User: What is the target, and where does the binder sit on it?

Advisor: It is a DUF1830 domain-containing protein from the cyanobacterial family Leptolyngbyaceae. The modelled site spans strands and neighbouring loops, with a mix of aromatic, aliphatic and charged side chains. All structures and binding effects described here are predicted by computation, not measured in a laboratory.

User: The target sequence is: MNSLSTSVRSALTFGLCCYVNSTPQVQIARIANIENWYFERVVFPGQRLLFEAPDNAHLEIHTGAIASAVLTDTIACSSLKVKSSEG

The starting antibody Fv is: VH: QVQLVQSGAEVKKPGASVKVSCKASGYTSPYYMINWMRQAPGQGLEWMGWIVNDGGLLTYADKFQGRVTFTLDTSISTAYMELSRLRSDDTAVYYCARVDYDIYYDDEAFKIWGQGTLVTVSS VL: DVVMTQSPLSLPVTLGQPASISCRSSQSLLYREGKSDLHWYLQKPGQSPQLLIYLGSDRFSGVPDRFSGSGSGTDFTLKISRVEAEDVGVYYCMQEFRFRFTFGQGTKLEIK

How are residues and designs described?

Advisor: Numbering runs sequentially along each chain, not by an antibody scheme. Binder residues carry VH or VL, and residues without a chain label are the target's. Each design is built on and compared with the best so far, the incumbent. Its mutations carry forward only if it becomes the new incumbent.

User: What happens with asparagine in place of VH Leu57 and alanine in place of VL Phe99?

Advisor: The pair is predicted to diminish binding. Both mutations remove hydrophobic surface, from CDR-H2 and CDR-L3 respectively. Neither this design nor the start can be placed reliably on the target, so contacts cannot explain the loss.

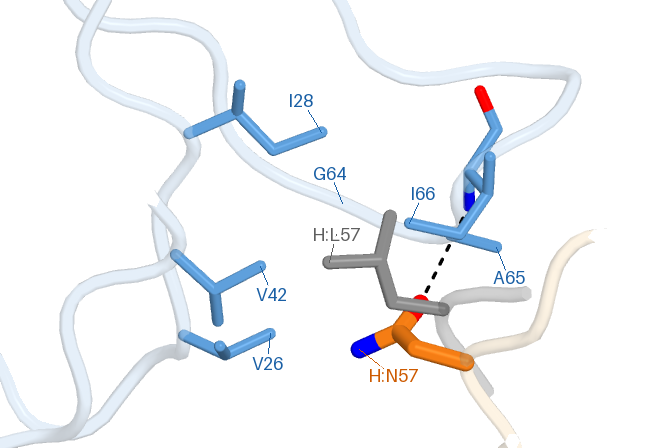
Asparagine (orange) in place of VH Leu57 (gray), with target residues in blue, including Val26, Ile28 and Ile66. Each close-up shows one of several predicted models, with close polar atoms joined by dashes; a bond that most other predictions lack is treated as absent in the text.

User: What about leucine in place of VL Phe99?

Advisor: This is predicted to boost binding, and the design becomes the incumbent. The complex now has a credible arrangement, with the leucine nestled against Ile28, Glu40, Arg41 and Val42. A branched aliphatic side chain may fit there better than a rigid ring, though the phenylalanine's contacts are unknown.

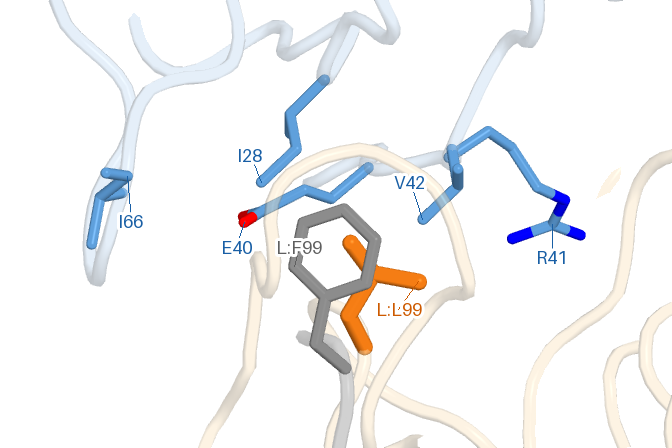
Leucine in place of VL Phe99, with target Ile28, Glu40, Arg41 and Val42.

User: And phenylalanine in place of VL Leu30?

Advisor: Predicted binding is essentially unchanged, so the incumbent stays. In CDR-L1, the leucine only grazes Trp37, whereas the phenylalanine lies against Arg9, Phe14 and Trp37. The added contact brings no evident benefit in this design.

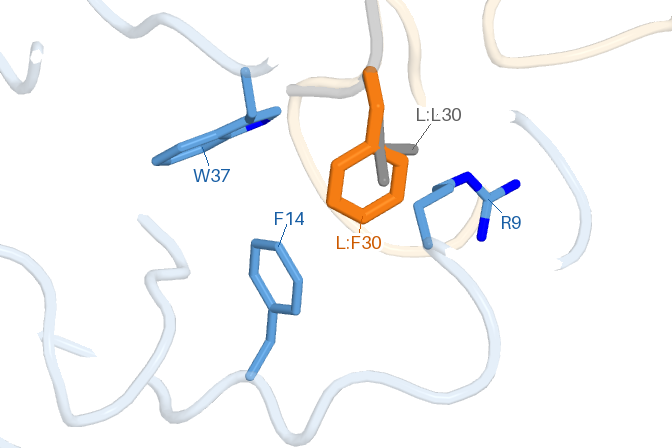
Phenylalanine in place of VL Leu30, with target Arg9, Phe14 and Trp37, and the old binder overlaid on the new pose.

User: How do isoleucine in place of VH Asp54 and lysine in place of VL Glu33 fare?

Advisor: They are predicted to leave binding about level. The CDR-H2 isoleucine keeps the aspartate's contacts with Val26 and Phe44 and adds Pro45. The CDR-L1 lysine preserves a backbone hydrogen bond to Glu52 while removing a negative charge beside that acid. Both look chemically reasonable, yet together they gain nothing.

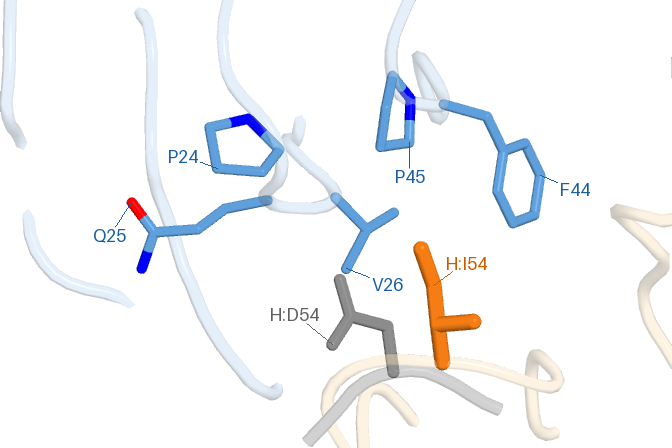
Isoleucine in place of VH Asp54, with target Val26, Phe44 and Pro45.

User: What does isoleucine in place of VL Leu99 do?

Advisor: It makes no appreciable difference to predicted binding. Both isomers meet Ile28, Glu40, Arg41 and Val42, suggesting that this patch accepts a medium aliphatic side chain wherever it branches.

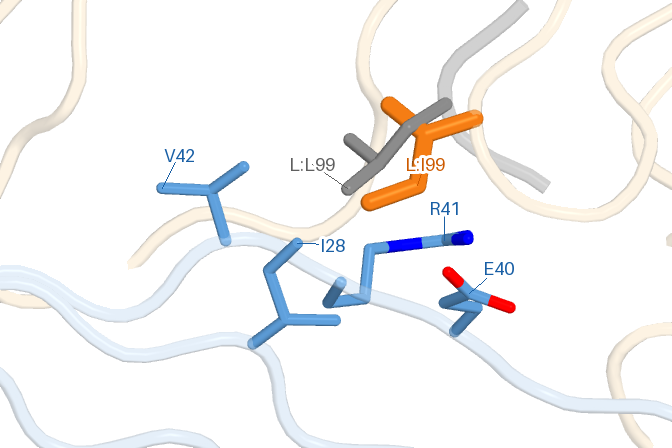
Isoleucine in place of VL Leu99, with target Ile28, Glu40, Arg41 and Val42.

User: And leucine in place of VH Tyr104?

Advisor: Binding is expected to stay much the same. Either side chain at this CDR-H3 position rests against Arg48, so the tyrosine's ring and hydroxyl appear dispensable.

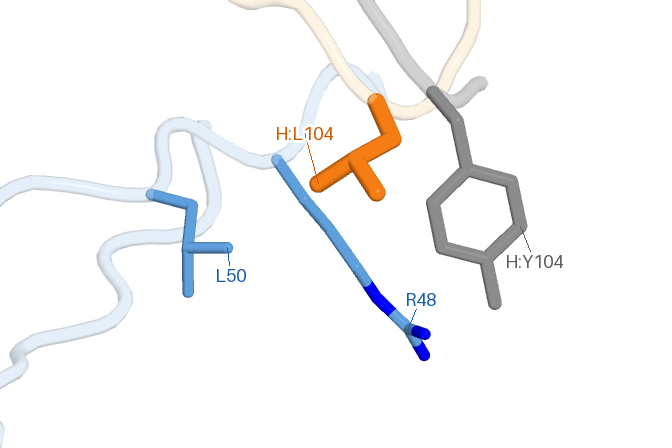
Leucine in place of VH Tyr104, with target Arg48 and Leu50.

User: What about methionine in place of VH Tyr31, with glutamate in place of VL Asp37?

Advisor: Modelled binding holds steady. The CDR-H1 tyrosine covers Phe44 and Pro45, while methionine reaches only Phe44. In CDR-L1, the longer glutamate retains the aspartate's negative charge and its salt bridge with Arg41.

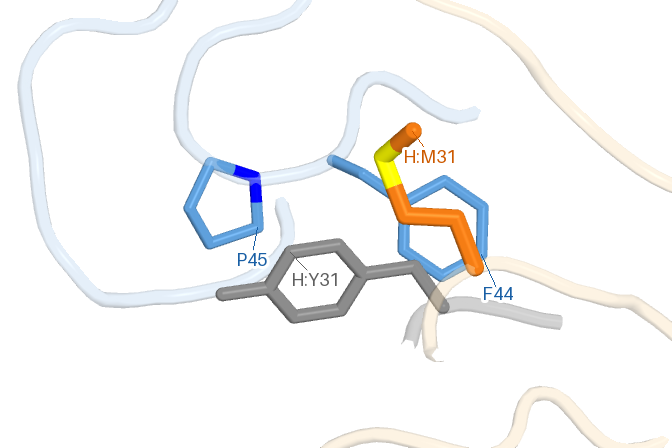
Methionine in place of VH Tyr31, with target Phe44 and Pro45.

User: What follows from isoleucine in place of VH Gly55?

Advisor: The predicted effect is neutral. The CDR-H2 glycine skims Ala65, Ile66 and Ala67, whereas isoleucine forms a hydrogen bond with Ala67, backbone to backbone. Nearby, VH Val52 takes over from VH Trp50 against Val42, and VH Asp54 loses its packing with Val26. The gains and losses may cancel.

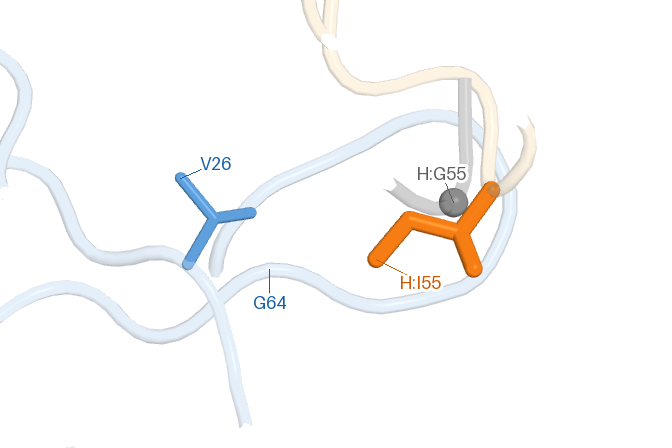
Isoleucine in place of VH Gly55, with target Val26 and Gly64.

User: And leucine in place of VH Trp50?

Advisor: That mutation is predicted to diminish binding. The CDR-H2 tryptophan leans on Val42, but leucine makes no lasting contact with the target. VH Leu57 also loses its packing with Ser68, and VL Leu99 with Arg41. The large indole probably both reaches the target and braces neighbouring binder residues.

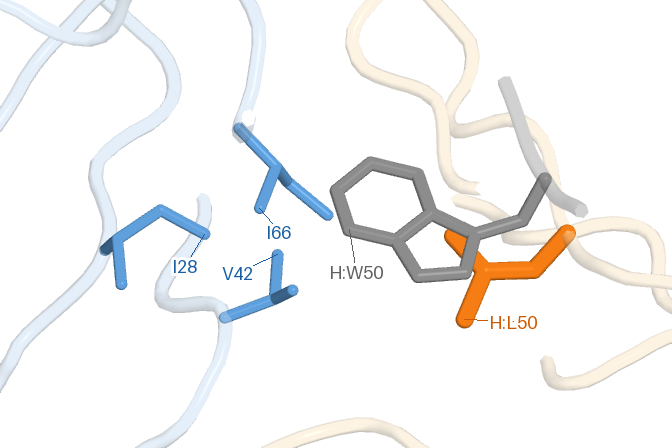
Leucine in place of VH Trp50, with target Ile28, Val42 and Ile66.

User: How does asparagine in place of VH Tyr104 do?

Advisor: Predicted binding is about the same. Asparagine exchanges the tyrosine's packing against Arg48 for a hydrogen bond to it. With aromatic, aliphatic and polar residues faring alike, this position seems to contribute little.

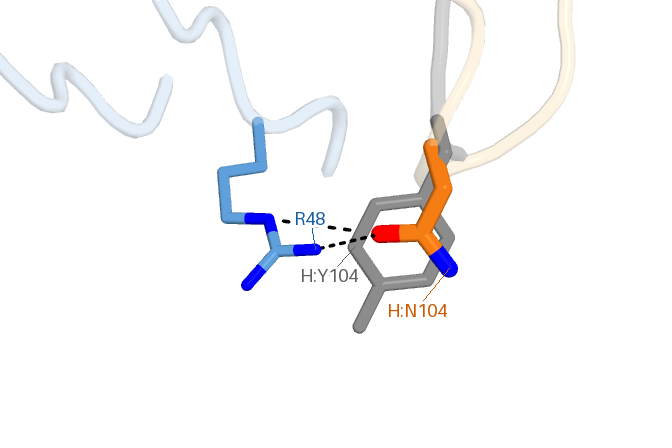
Asparagine in place of VH Tyr104, with target Arg48.

User: What about threonine in place of VL Glu96?

Advisor: It is predicted to boost binding greatly, making this design the incumbent. The CDR-L3 glutamate forms a salt bridge with Arg41; threonine has a backbone hydrogen bond to it instead, and VH Glu108 takes up the salt bridge. VL Gln27 gains a hydrogen bond to the Tyr38 backbone, and VL Tyr31 reaches Leu49. VH Tyr104 leaves Arg48, while VL Glu33 no longer crowds the similarly charged Glu52.

Since VL Asp37 already pairs with Arg41, an acid at VL position 96 may be costly to bury. A smaller, neutral residue plausibly lets the surrounding loops seat better.

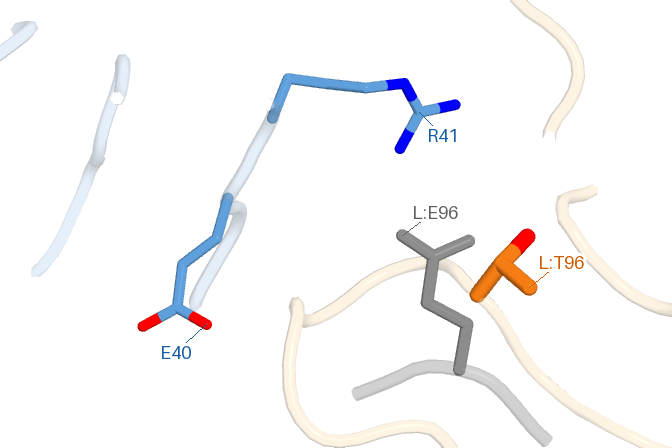
Threonine in place of VL Glu96, with target Glu40 and Arg41.

User: And glutamine in place of VL Thr96, with glutamate in place of VL Arg98?

Advisor: Together they are predicted to diminish binding sharply. Glutamine loses the backbone hydrogen bond and merely brushes Arg41. The CDR-L3 arginine, although near the positive Arg30, lies against Tyr38 and Glu40 and forms a salt bridge with the latter; glutamate keeps only Tyr38. Packing also lapses between VH Asp54 and Val26, and between VL Arg32 and Phe51. Reversing the charge beside Glu40 is a plausible cause, but neither mutation is tested alone.

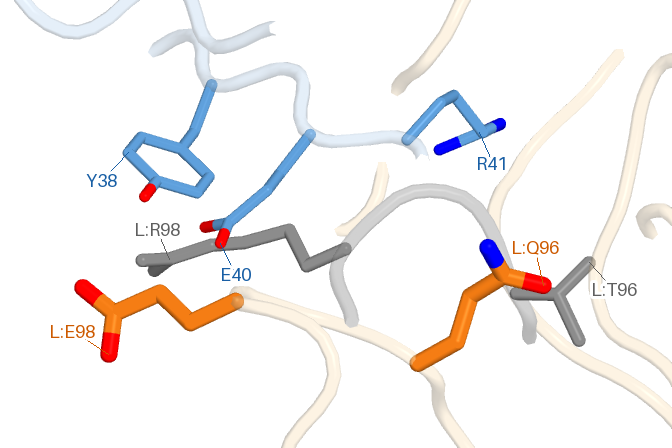
Glutamate in place of VL Arg98 and glutamine in place of VL Thr96, with target Tyr38, Glu40 and Arg41.

User: What does methionine in place of VL Tyr31 do?

Advisor: It leaves predicted binding roughly unchanged. The CDR-L1 tyrosine contacts Phe39, Arg41, Leu49, Leu50 and Phe51 and hydrogen bonds to the Leu50 backbone. Methionine retains only Phe51 and the main-chain hydrogen bond that both make with Glu52. Elsewhere, VH Tyr104 regains Arg48 and VL Arg32 loses Phe51. The contacts do not explain why so much can go at no apparent cost.

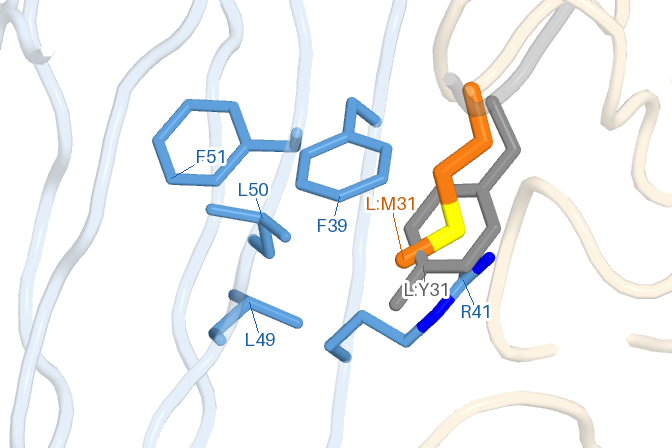
Methionine in place of VL Tyr31, with target Phe39, Arg41, Leu49, Leu50 and Phe51.

User: How about asparagine in place of VH Asp102 and tyrosine in place of VL Phe97?

Advisor: This design is predicted to diminish binding greatly. In CDR-H3, the aspartate's backbone hydrogen bond to Gln47 fades to a glancing contact. In CDR-L3, phenylalanine sits against Trp37, Tyr38 and Phe39 and pairs its backbone with that of Glu40. Tyrosine engages only Tyr38, through packing and a hydrogen bond to its backbone. The hydrogen bonds from VL Gln27 to Tyr38 and VL Thr96 to Arg41 also disappear. This design alone cannot apportion the loss.

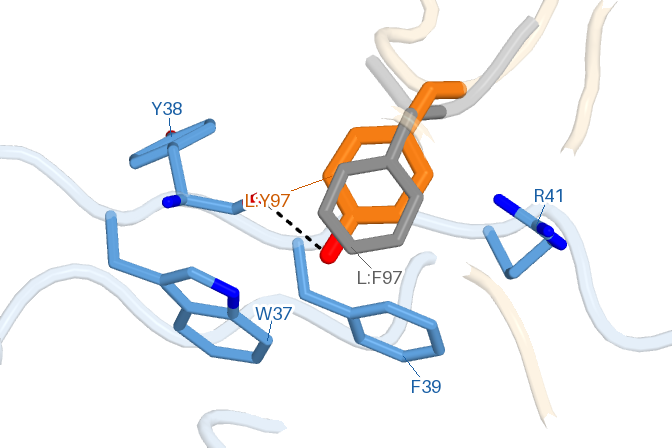
Tyrosine in place of VL Phe97, with target Trp37, Tyr38, Phe39 and Arg41.

User: And tyrosine in place of VL Phe97 by itself?

Advisor: It too is predicted to diminish binding, though less severely. Tyrosine keeps the packing with Tyr38 and Phe39 and hydrogen bonds to Trp37 and the Tyr38 backbone, but the backbone pairing with Glu40 is gone. Accommodating the hydroxyl may pull the loop away from that strand. The milder loss suggests that the VH Asp102 mutation adds harm in the preceding design.

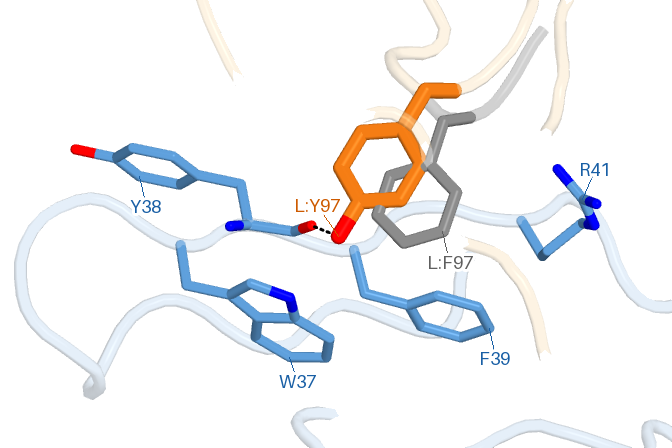
Tyrosine in place of VL Phe97, shown with target Trp37, Tyr38, Phe39 and Arg41.

User: What about glutamate in place of VH Gly55 and valine in place of VL Leu30?

Advisor: No real change in binding is predicted. The glycine's faint contacts with Ala65 and Ile66 give way to equally faint ones with Gln25, Gly64 and Ala65. Valine, like leucine in this incumbent, just grazes Glu52. Both residues remain peripheral.

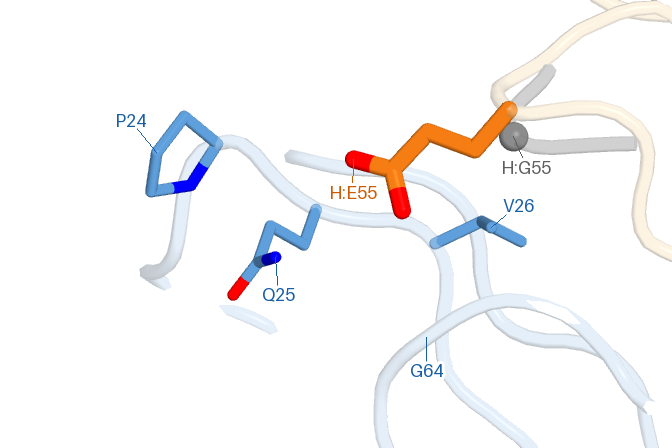
Glutamate in place of VH Gly55, with target Pro24, Gln25, Val26 and Gly64.

User: And proline in place of VH Leu58, with isoleucine in place of VL Phe97?

Advisor: Computed binding stays level. The CDR-H2 leucine has no persistent target contact, and proline hardly reaches Ala65. Isoleucine gives up Trp37 and Tyr38 but keeps Phe39 and the backbone pairing with Glu40, which may be why it is tolerated where tyrosine is not. Elsewhere, VH Tyr101 gains Val42, VH Leu57 loses Ile28, and VL Glu33 again approaches the negative Glu52.

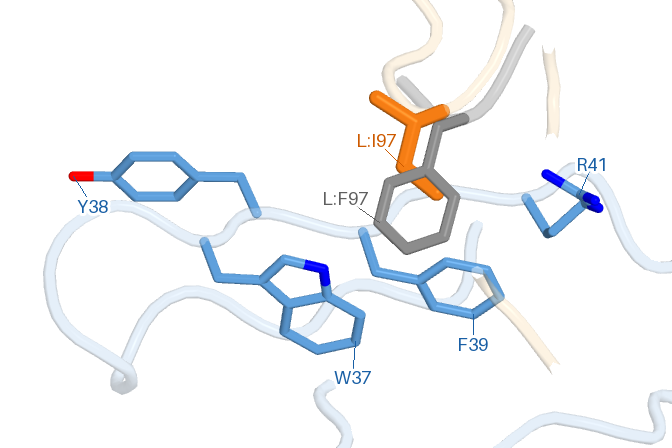
Isoleucine in place of VL Phe97, with target Trp37, Tyr38, Phe39 and Arg41.

User: What about phenylalanine in place of VL Leu30, with isoleucine in place of VL Phe97?

Advisor: The combination is predicted to boost binding and becomes the incumbent. Where leucine only grazes Glu52, phenylalanine presses against Phe14 and Glu52 and has a backbone hydrogen bond to Trp37. Isoleucine again releases Trp37 and Tyr38 while holding Phe39 and Glu40. VL Gln27 now packs with Asn36 and Tyr38, and VL Ser28 pairs backbones with Asn36, although VL Tyr31 loses Leu49.

The smaller residue in CDR-L3 may give CDR-L1 room to settle. Each mutation appears earlier in a neutral design, so they may cooperate, but those backgrounds differ and neither can take sole credit.

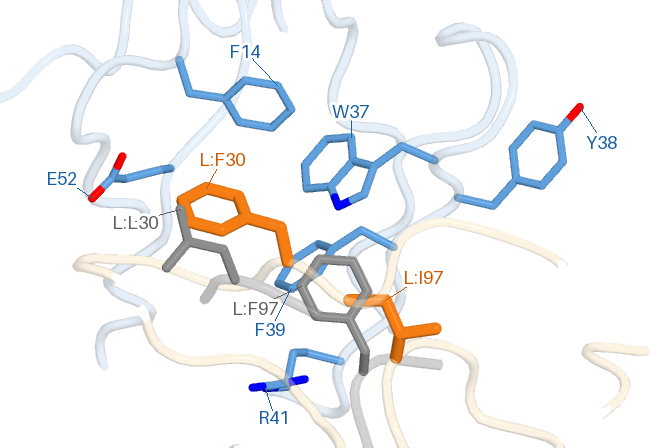
Isoleucine in place of VL Phe97 and phenylalanine in place of VL Leu30, with target Phe14, Trp37, Tyr38, Phe39 and Glu52.

User: Which design is best overall?

Advisor: The present incumbent, with phenylalanine in place of VL Leu30, threonine in place of VL Glu96, isoleucine in place of VL Phe97 and leucine in place of VL Phe99. This set is predicted to boost binding greatly over the start, and the interface is modelled with confidence.

Its sequence is: VH: QVQLVQSGAEVKKPGASVKVSCKASGYTSPYYMINWMRQAPGQGLEWMGWIVNDGGLLTYADKFQGRVTFTLDTSISTAYMELSRLRSDDTAVYYCARVDYDIYYDDEAFKIWGQGTLVTVSS VL: DVVMTQSPLSLPVTLGQPASISCRSSQSLFYREGKSDLHWYLQKPGQSPQLLIYLGSDRFSGVPDRFSGSGSGTDFTLKISRVEAEDVGVYYCMQTIRLRFTFGQGTKLEIK

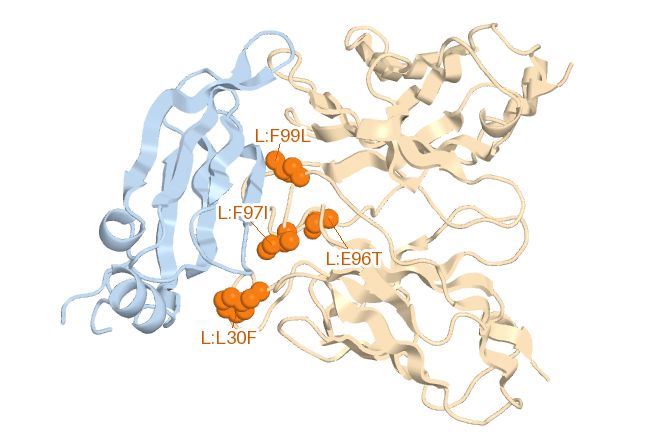
The whole final complex, with the target pale blue, the binder pale orange and side chains that differ from the start as orange spheres.

User: What does this target want from a binder?

Advisor: The predictions favor a CDR-L3 that fits closely along the strand from Phe39 to Val42. That means small, neutral threonine at VL 96, a nonpolar residue at VL 97 that preserves backbone pairing with Glu40, and leucine or isoleucine at VL 99. In CDR-L1, they favor phenylalanine at VL 30 when isoleucine occupies VL 97. The acids VL Asp37 and VH Glu108 pair with Arg41, while bulky VH Trp50 covers Val42. VL Arg98, VH Leu57 and VH Asp102 seem worth keeping, though that evidence comes from paired mutations.

The predictions argue against glutamate at VL 96, tyrosine at VL 97, phenylalanine at VL 99 and shrinking VH Trp50 to leucine. VH 55 and VH 104 tolerate varied chemistry, and new contacts there bring no predicted gain.